# Mutating a minibinder against a CheW-like protein

The target is a CheW-like domain-containing protein from Nitrospira, or possibly one domain of it. The site is a largely hydrophobic surface of strands and loops, with some helical and polar residues.

Target sequence: MSLRGHGVASAVHVPIERFLIVGIAGQQFALFAELVQGLLTMEECGSSDILTVHGQEYPSLDLRGRLGLAHVDNGAETRTVLVAQAGIHACIRVDRVYGLHEVERTRVLPLPGQFRSEERSWYVGLILYGEGVAVGLHSKWLLSGATEGASGLLNQSHRLPLRLSDTSDRMEKGIVC

The starting minibinder, 63 residues in three helices: MKKYKSKKERRKIRRKLIRLLIKLVKTKSDEEFKKYKKELEELIKESGDDFKSMLGVIIRFFQ

Folding the sequences together gives this model.
Amino acid sequence: MSLRGHGVASAVHVPIERFLIVGIAGQQFALFAELVQGLLTMEECGSSDILTVHGQEYPSLDLRGRLGLAHVDNGAETRTVLVAQAGIHACIRVDRVYGLHEVERTRVLPLPGQFRSEERSWYVGLILYGEGVAVGLHSKWLLSGATEGASGLLNQSHRLPLRLSDTSDRMEKGIVC
Amino acid sequence: MKKYKSKKERRKIRRKLIRLLIKLVKTKSDEEFKKYKKELEELIKESGDDFKSMLGVIIRFFQ
């Protein structure tokens, strides 16, 4: 008695990646969707350096500064993206969110070989979503900006980020964002 | 100043940009790369500032 492989039907031959497309300084970037734990408006969480959501801390990660992008005051469409991978958590403020997109892997283009800047290691490539294009960010690079705070418990430097103690006080009283 | 391009024209230009980006990424020849880079520069010049700022960081990948 043979049981058909319903597994044959599927899945392994459909190379789809899911990305959250965000805007920063008028440019579009793509985050792997599996990193994304949530989206909050500024009204929901304010501009705190560390957010606590359901008991989990999300230190702020200055993605705009890491990318070397100009500071621009954007208010109403600003969103805070909660991200996490491998036990490292962070929140990232972006100027707007364009949405989640499913993208065939053939539409994730590598960077050209002629691009030799050190920042080459920051990007997975160009993400062609619908009729748009975004710069894909490597998840490990993205979260490496938060590693000092999260994994420095053992023997990284312990110099203090601001506001950690303030956040601790709030956690004892209840959490909100 | 106002831009004259309609939504349809902007979509057409965006498609051209994406096709050029694909060619630039896939070419292995320095000669073809220079050719497509020049085509990209011409298209951006013709398209105005709207598309130049949209490309942002992406432009650096092809300089």
């Amino acid at each position: 008695m043979s049981l058909r492989g319903h597994g044959v039907a599927s899945a392994v031959h459909v190379p789809i990646e899911r990305f959250l497309i965000v805007g920063i300084a008028g440019q579009q970037f793509a985050l792997f969707a599996e990193l994304v734990q949530g989206l909050l408006t500024m009204e929901e969480c304010g501009s705190s350096d560390i957010l606590t959501v359901h008991g989990q801390e999300y230190p702020s990660l200055d993605l705009r500064g890491r990318l070397g992008l100009a500071h621009v005051d954007n208010g109403a469409e600003t969103r805070t993206v909660l991200v996490a991978q491998a036990g490292i958590h962070a929140c990232i403020r972006v100027d707007r969110v364009y949405g989640l997109h499913e993208v065939e892997r053939t539409r994730v283009l590598p960077l050209p070989g002629q691009f030799r800047s050190e920042e080459r290691s920051w990007y997975v490539g160009l993400i062609l979503y619908g009729e748009g294009v975004a710069v894909g960010l490597h998840s490990k690079w993205l979260l490496s900006g938060a590693t000092e705070g999260a994994s420095g418990l053992l023997n990284q430097s312990h110099r203090l980020p601001l506001r950690l103690s303030d956040t601790s006080d709030r956690m004892e009283k209840g959490i909100v964002c | 100043m106002k831009k004259y391009k309609s939504k349809k024209e902007r979509r057409k230009i965006r498609r051209k940009l994406i096709r050029l980006l694909i060619k630039l990424v896939k070419t292995k020849s320095d000669e073809e790369f220079k050719k497509y880079k020049k085509e990209l520069e011409e298209l951006i010049k013709e398209s105005g500032d709207d598309f130049k700022s949209m490309l942002g960081v992406i432009i650096r990948f092809f300089q």

The structures and outcomes here are all computed predictions, with nothing measured at the bench.

Initially, binder helix 1 lies against target Leu109, Leu128 and Val133 and forms salt bridges with Glu131. Helix 2 sets its Phe33 on target Gln114. Helix 3 reaches target Gln27 and Glu119 and covers a nonpolar patch including Phe115, Tyr123 and Leu126.

## 1. V25I

Once V25I is made, the binder is predicted to grip the target about as tightly as the starting design does. The extra methyl group reaches target Leu126 while Leu109 and Pro110 stay in contact, but binder Ile22 comes off Leu109. The two changes may cancel, and the start remains the running best.

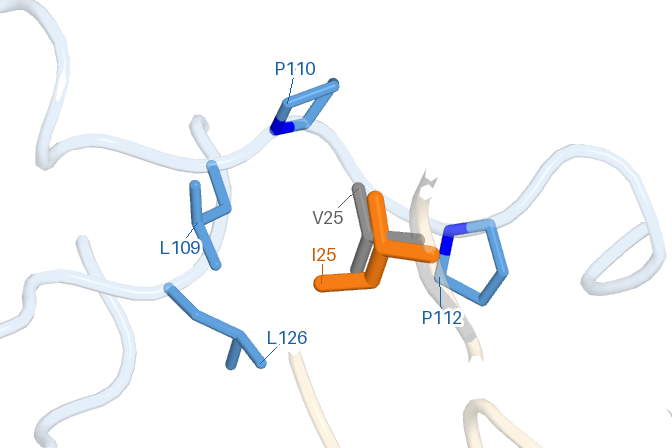
V25I beside target Leu109, Pro110, Pro112 and Leu126, with the old side chain gray, the new one orange and target residues blue. The close-ups each come from a single predicted structure, whose polar contacts are dashed; the discussion ignores those that don't recur across predictions.

## 2. L21I/V57L/F61L

For L21I/V57L/F61L, the prediction is reduced binding. Binder Leu57 adds target Phe29 and Val135, but Ile21 only grazes target Val133, and Leu61 gives up target Leu111, Pro112 and Leu126. Lost packing may outweigh the gain, though this design cannot tell us which mutation is responsible. None is kept.

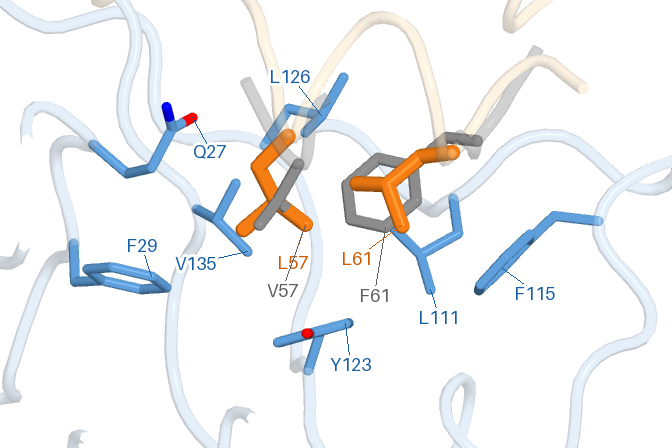
F61L and V57L among target Gln27, Phe29, Phe115, Tyr123 and Val135.

## 3. R60Q

Carrying R60Q, the design is expected to be a weaker binder than the running best. Binder Arg60 forms a salt bridge with target Glu119, whereas the shorter, neutral glutamine hardly reaches it. The charge pair seems to matter, and arginine stays.

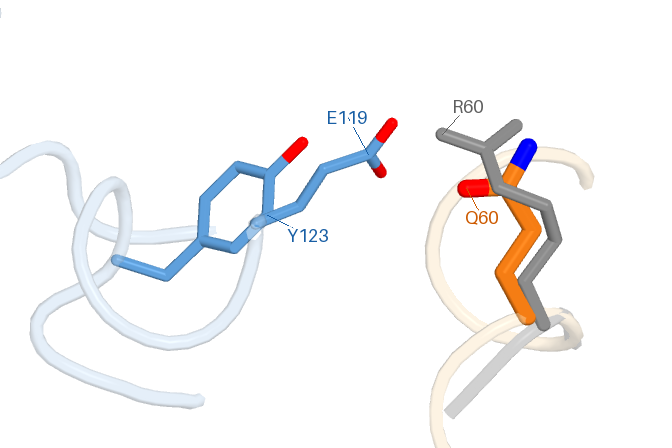
R60Q near target Glu119 and Tyr123.

## 4. R14N/F33H/S53T

With R14N/F33H/S53T, the predicted grip is far looser. In the running best, binder Arg14 rests on target Glu131 and binder Phe33 on target Gln114, while Ser53 sits at the interface's fringe. The variant cannot be placed reliably on the target, so there are no new contacts to explain the loss.

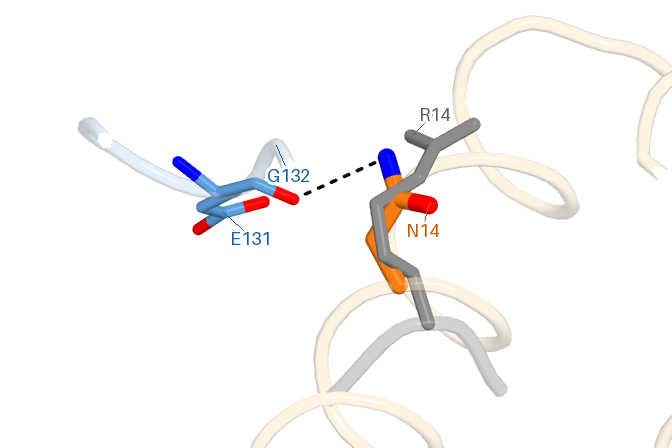
R14N beside target Glu131 and Gly132.

## 5. I22L/F33W

Turning to I22L/F33W, the computed result is weaker binding. Binder Leu22 still meets target Leu109 and Leu128, and Trp33 keeps target Gln114 while adding Pro112. These contacts do not explain the decline, and both mutations are dropped.

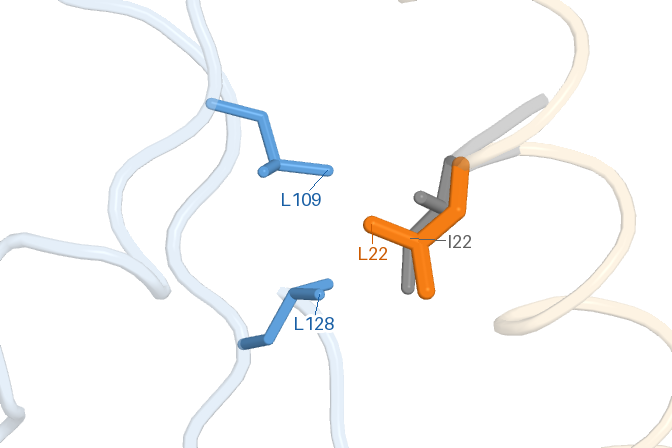
I22L against target Leu109 and Leu128.

## 6. I22T/F33L/F62W

Carrying I22T/F33L/F62W, the binder is predicted to be far weaker. No dependable bound arrangement emerges. Threonine brings a hydroxyl to a position facing target leucines, leucine removes the ring beside target Gln114, and tryptophan adds bulk by target Pro112 and Leu126. Any of these could contribute.

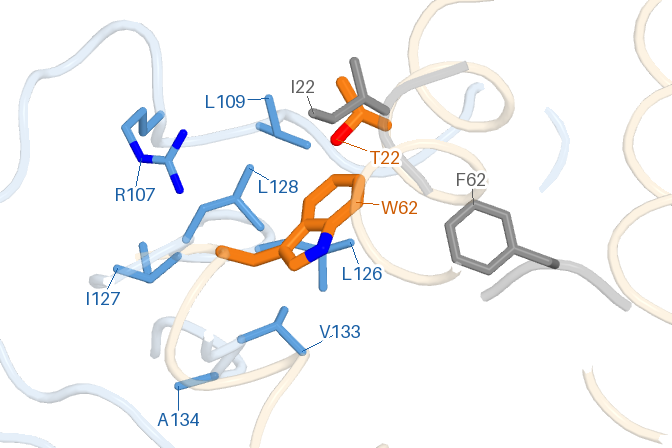
F62W and I22T laid onto the earlier design's pose, near target Leu109, Leu126, Leu128 and Val133.

## 7. F61L

Once F61L is made alone, the binder is predicted to grip far more tightly, and it becomes the running best. Binder Leu61 keeps target Phe115 and Tyr123, leaves Leu111, Pro112, Leu126 and Val135, and picks up Glu119. Helix 1 loses some packing, but its Leu24 now meets target Phe115 and its Val25 gains target Pro112 and Leu126.

The smaller side chain may let the helices seat better. Design 2 contains this same mutation, so its partners there apparently mask the benefit.

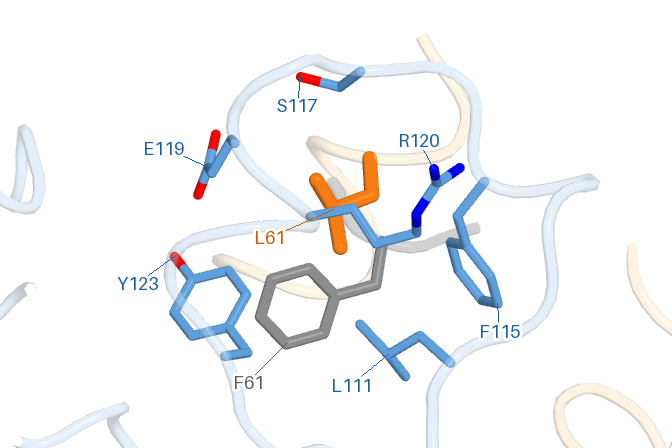
F61L with the old binder laid onto the new pose, among target Phe115, Glu119, Arg120 and Tyr123.

## 8. L24M

For L24M, the prediction is reduced binding relative to the new running best. Methionine loses leucine's packing on target Phe115 and only brushes Pro112. A salt bridge from binder Asp30 to target Arg116 also disappears. The flexible chain may settle less well here, and leucine stays.

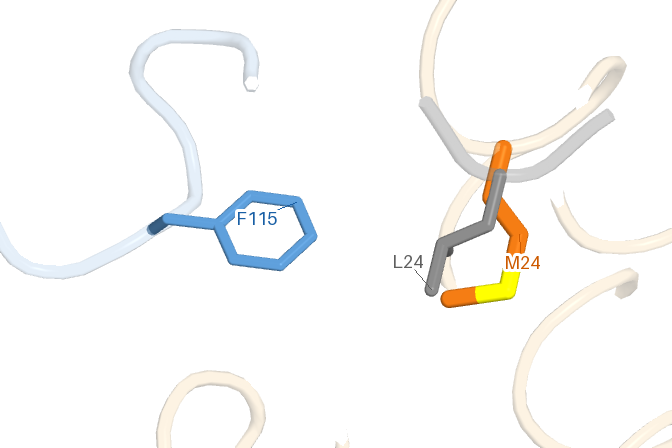
L24M beside target Phe115.

## 9. M54F/F62M

Carrying M54F/F62M, the design is expected to be a stronger binder, and both mutations go forward. Binder Met54 only skims target Gly26 and Gln27, whereas the phenylalanine rests on target Val133. Binder position 62 contacts target Phe115 either way. The new hydrophobic contact is a plausible cause, although the pair is not separated.

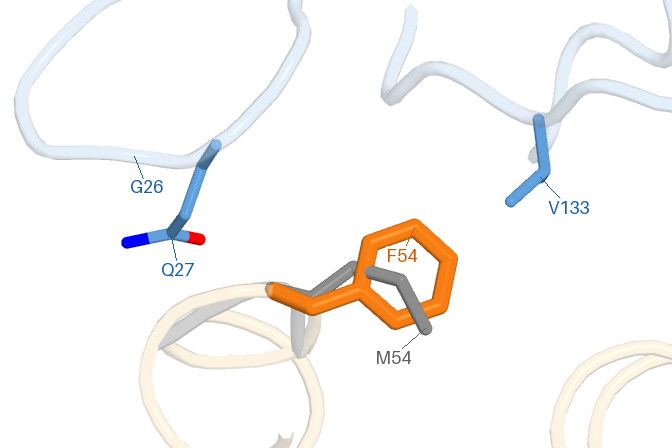
M54F near target Gly26, Gln27 and Val133.

## 10. F54D

Once F54D is made, the modelled grip is looser than the running best's. Aspartate loses target Val133 and makes only glancing contact with Gly26 and Gln27. A short, charged group is a poor partner for valine, which supports a role for the ring. Binder Phe54 stays.

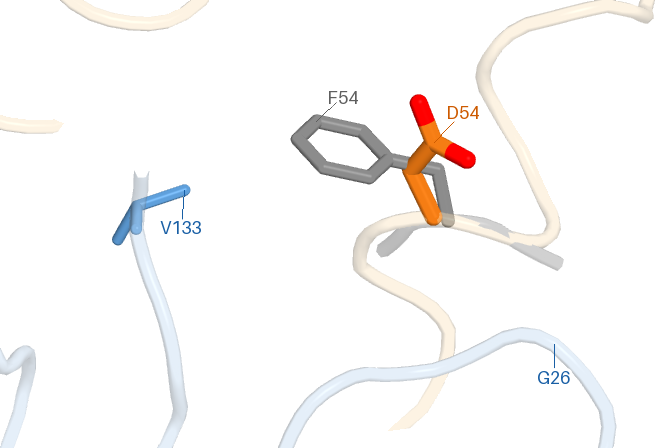
F54D near target Gly26 and Val133.

## 11. F33S

Looking at F33S, the prediction is a large loss of binding. Binder Phe33 lies against target Gln114 and Phe115; serine hydrogen-bonds to Gln114 but no longer reaches Phe115. Binder Asp30 loses its own bond to Gln114, and binder Val25 and Lys26 lose packing. The ring seems to steady this whole region, and a regained salt bridge from binder Arg11 to target Glu131 does not compensate.

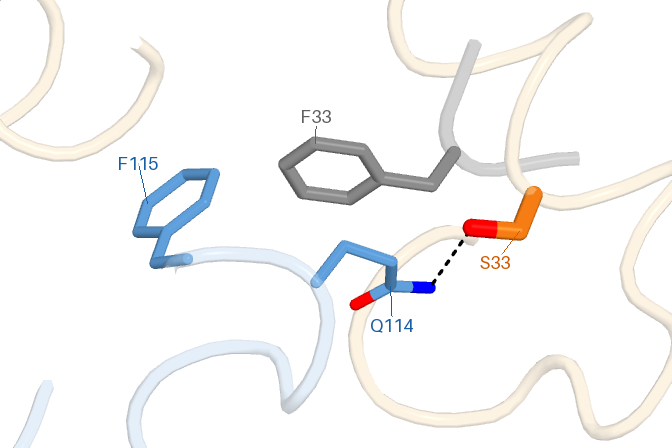
F33S beside target Gln114 and Phe115.

## 12. F51Q/S53K/L55F

Carrying F51Q/S53K/L55F, the binder is predicted to be stronger and becomes the running best. Before and after, binder position 51 has no persistent target contact, while 53 and 55 merely brush the region around target Gln27. Binder Phe54 gains target Gln28, and binder Ile58 loses target Val135. The benefit may be indirect; the contacts do not settle its source.

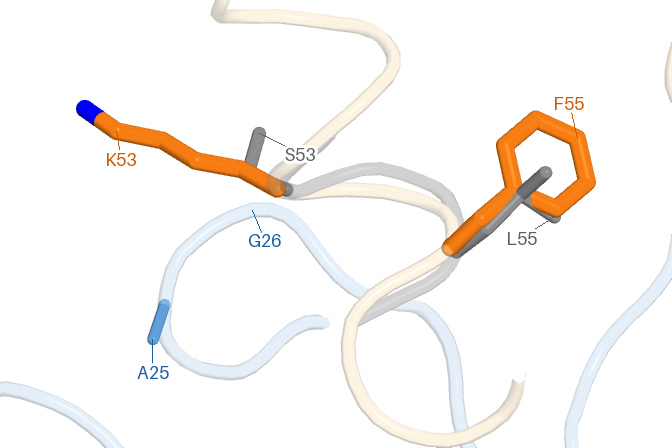
S53K and L55F near target Ala25 and Gly26.

## 13. L24A/E41I/G56S

With L24A/E41I/G56S, the predicted grip is about the same, so the running best stands. Binder Ala24 loses target Phe115, position 41 stays out of the interface, and Ser56 preserves the backbone hydrogen bond to target Gln27. New contacts from binder Phe54 and Val57 to Gln27 may help offset the lost packing.

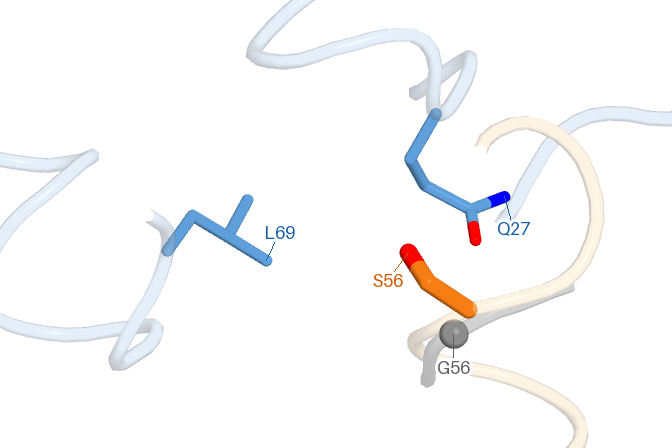
G56S near target Gln27 and Leu69.

## 14. S29L/D30N

For S29L/D30N, the computed result is much weaker binding. In the running best, binder Ser29 sits in a loop near target Gln114, to which binder Asp30 hydrogen-bonds. The variant has no trustworthy placement. Serine and aspartate often stabilize the start of a helix, so a disturbance of helix 2 is possible, but that is conjecture.

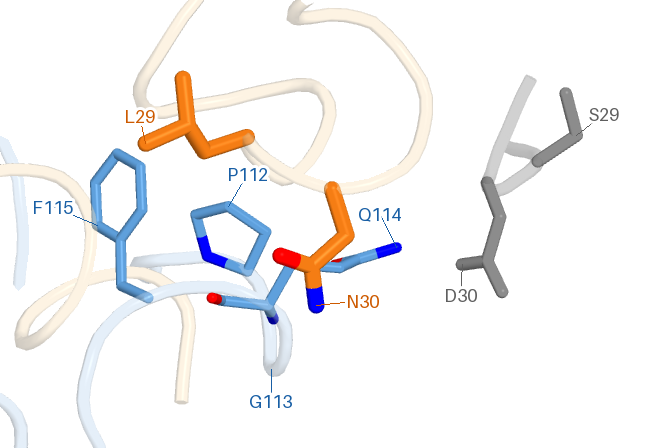
D30N and S29L laid onto the earlier design's pose, beside target Pro112, Gly113, Gln114 and Phe115.

## 15. I22V

Carrying I22V, the design is expected to bind much as the running best does. Valine, also branched at the beta carbon, keeps target Leu109 and Leu128. Isoleucine's extra methyl group seems dispensable, but the mutation is not carried forward.

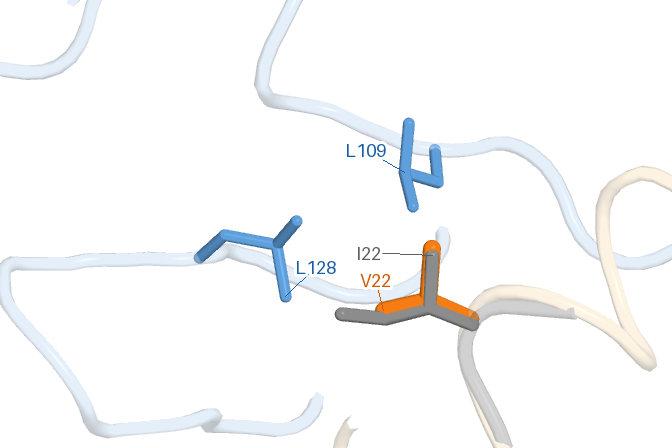
I22V against target Leu109 and Leu128.

## 16. L21R/F33S

Once L21R/F33S is made, the binder is predicted to hold far more loosely. Its position on the target becomes uncertain. F33S is already very costly alone and could account for this. Arginine also brings a charge to where binder Leu21 meets target Leu126, but its share is unknown.

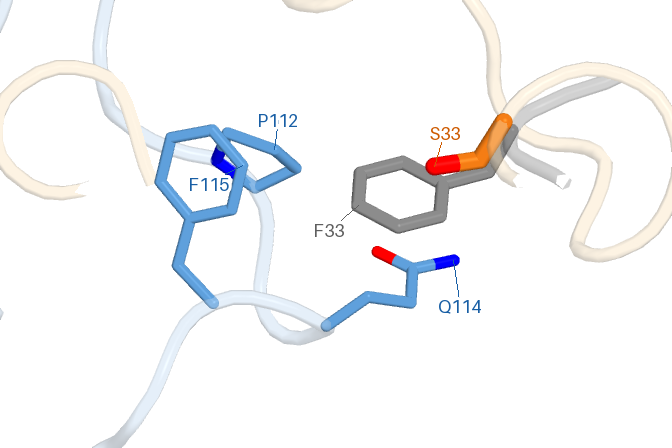
F33S laid onto the earlier design's pose, beside target Pro112, Gln114 and Phe115.

## 17. K26N

For K26N, the prediction is essentially unchanged binding. Binder Lys26 leans on target Leu109, which the shorter asparagine scarcely reaches. That contact appears to contribute little, and the running best keeps its lysine.

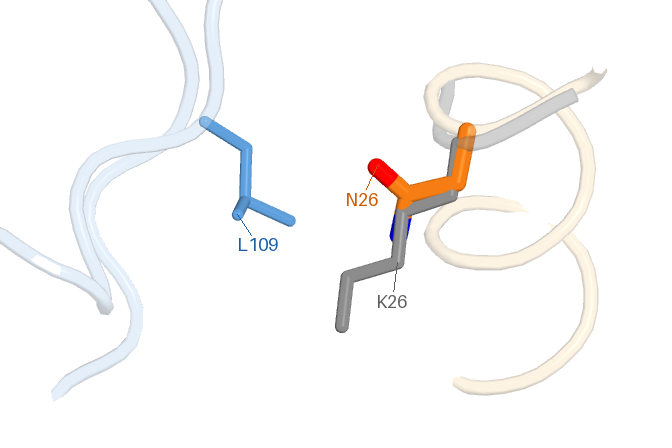
K26N beside target Leu109.

## 18. I22K/F33Q/F54S

Carrying I22K/F33Q/F54S, the design is expected to be a far weaker binder. It shifts on the target, and its Lys22 all but leaves target Leu109 and Leu128. Binder Gln33 loses target Pro112 and Phe115, while binder Ser54 gives up packing on target Gln28 and Val133. Their new hydrogen bonds to the target backbone apparently cannot replace the nonpolar surface lost across these positions.

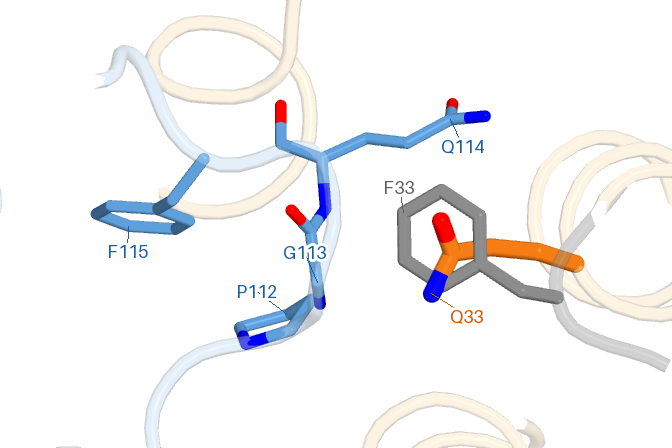
F33Q beside target Pro112, Gly113, Gln114 and Phe115.

## The final design

The best overall is design 12, which carries F51Q/S53K/M54F/L55F/F61L/F62M. It is predicted to bind far better than the start, and its interface is modelled with confidence.

Final sequence: MKKYKSKKERRKIRRKLIRLLIKLVKTKSDEEFKKYKKELEELIKESGDDQKKFFGVIIRLMQ

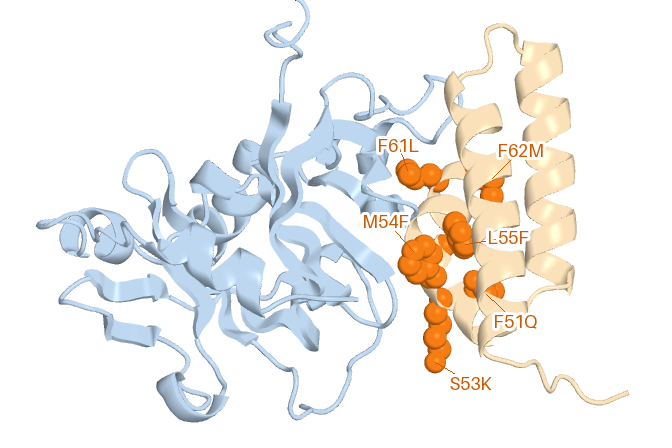
The final complex, with the target pale blue, the binder pale orange and side chains that differ from the start as orange spheres.

## What this target wants from a binder

The predictions favor a well-fitted hydrophobic cluster around target Phe115, supplied by binder Leu24, Phe33, Leu61 and Met62. Position 61 does much better with leucine than with phenylalanine in the starting background, so more bulk is not always useful. At 33, phenylalanine spans target Pro112, Gln114 and Phe115, and every design that replaces it fares worse, although only serine is tested alone. At 24, leucine beats methionine, while alanine is tolerated alongside other mutations.

On the neighboring surface, the favored design sets aliphatic side chains at binder 21, 22 and 25 against target Leu109, Leu126 and Leu128. Either valine or isoleucine serves at 22 and 25. Binder position 54 prefers phenylalanine to aspartate against target Val133.

Among polar contacts, the predictions support keeping binder Arg60 paired with target Glu119. The final design also retains backbone hydrogen bonds from binder Gly56 and Val57 to target Gln27, and the bond from binder Asp30 to target Gln114; changing Ser29 and Asp30 together is very costly.

Above all, the predictions argue against trading the binder's hydrophobic anchors for polar side chains, even when those form new hydrogen bonds.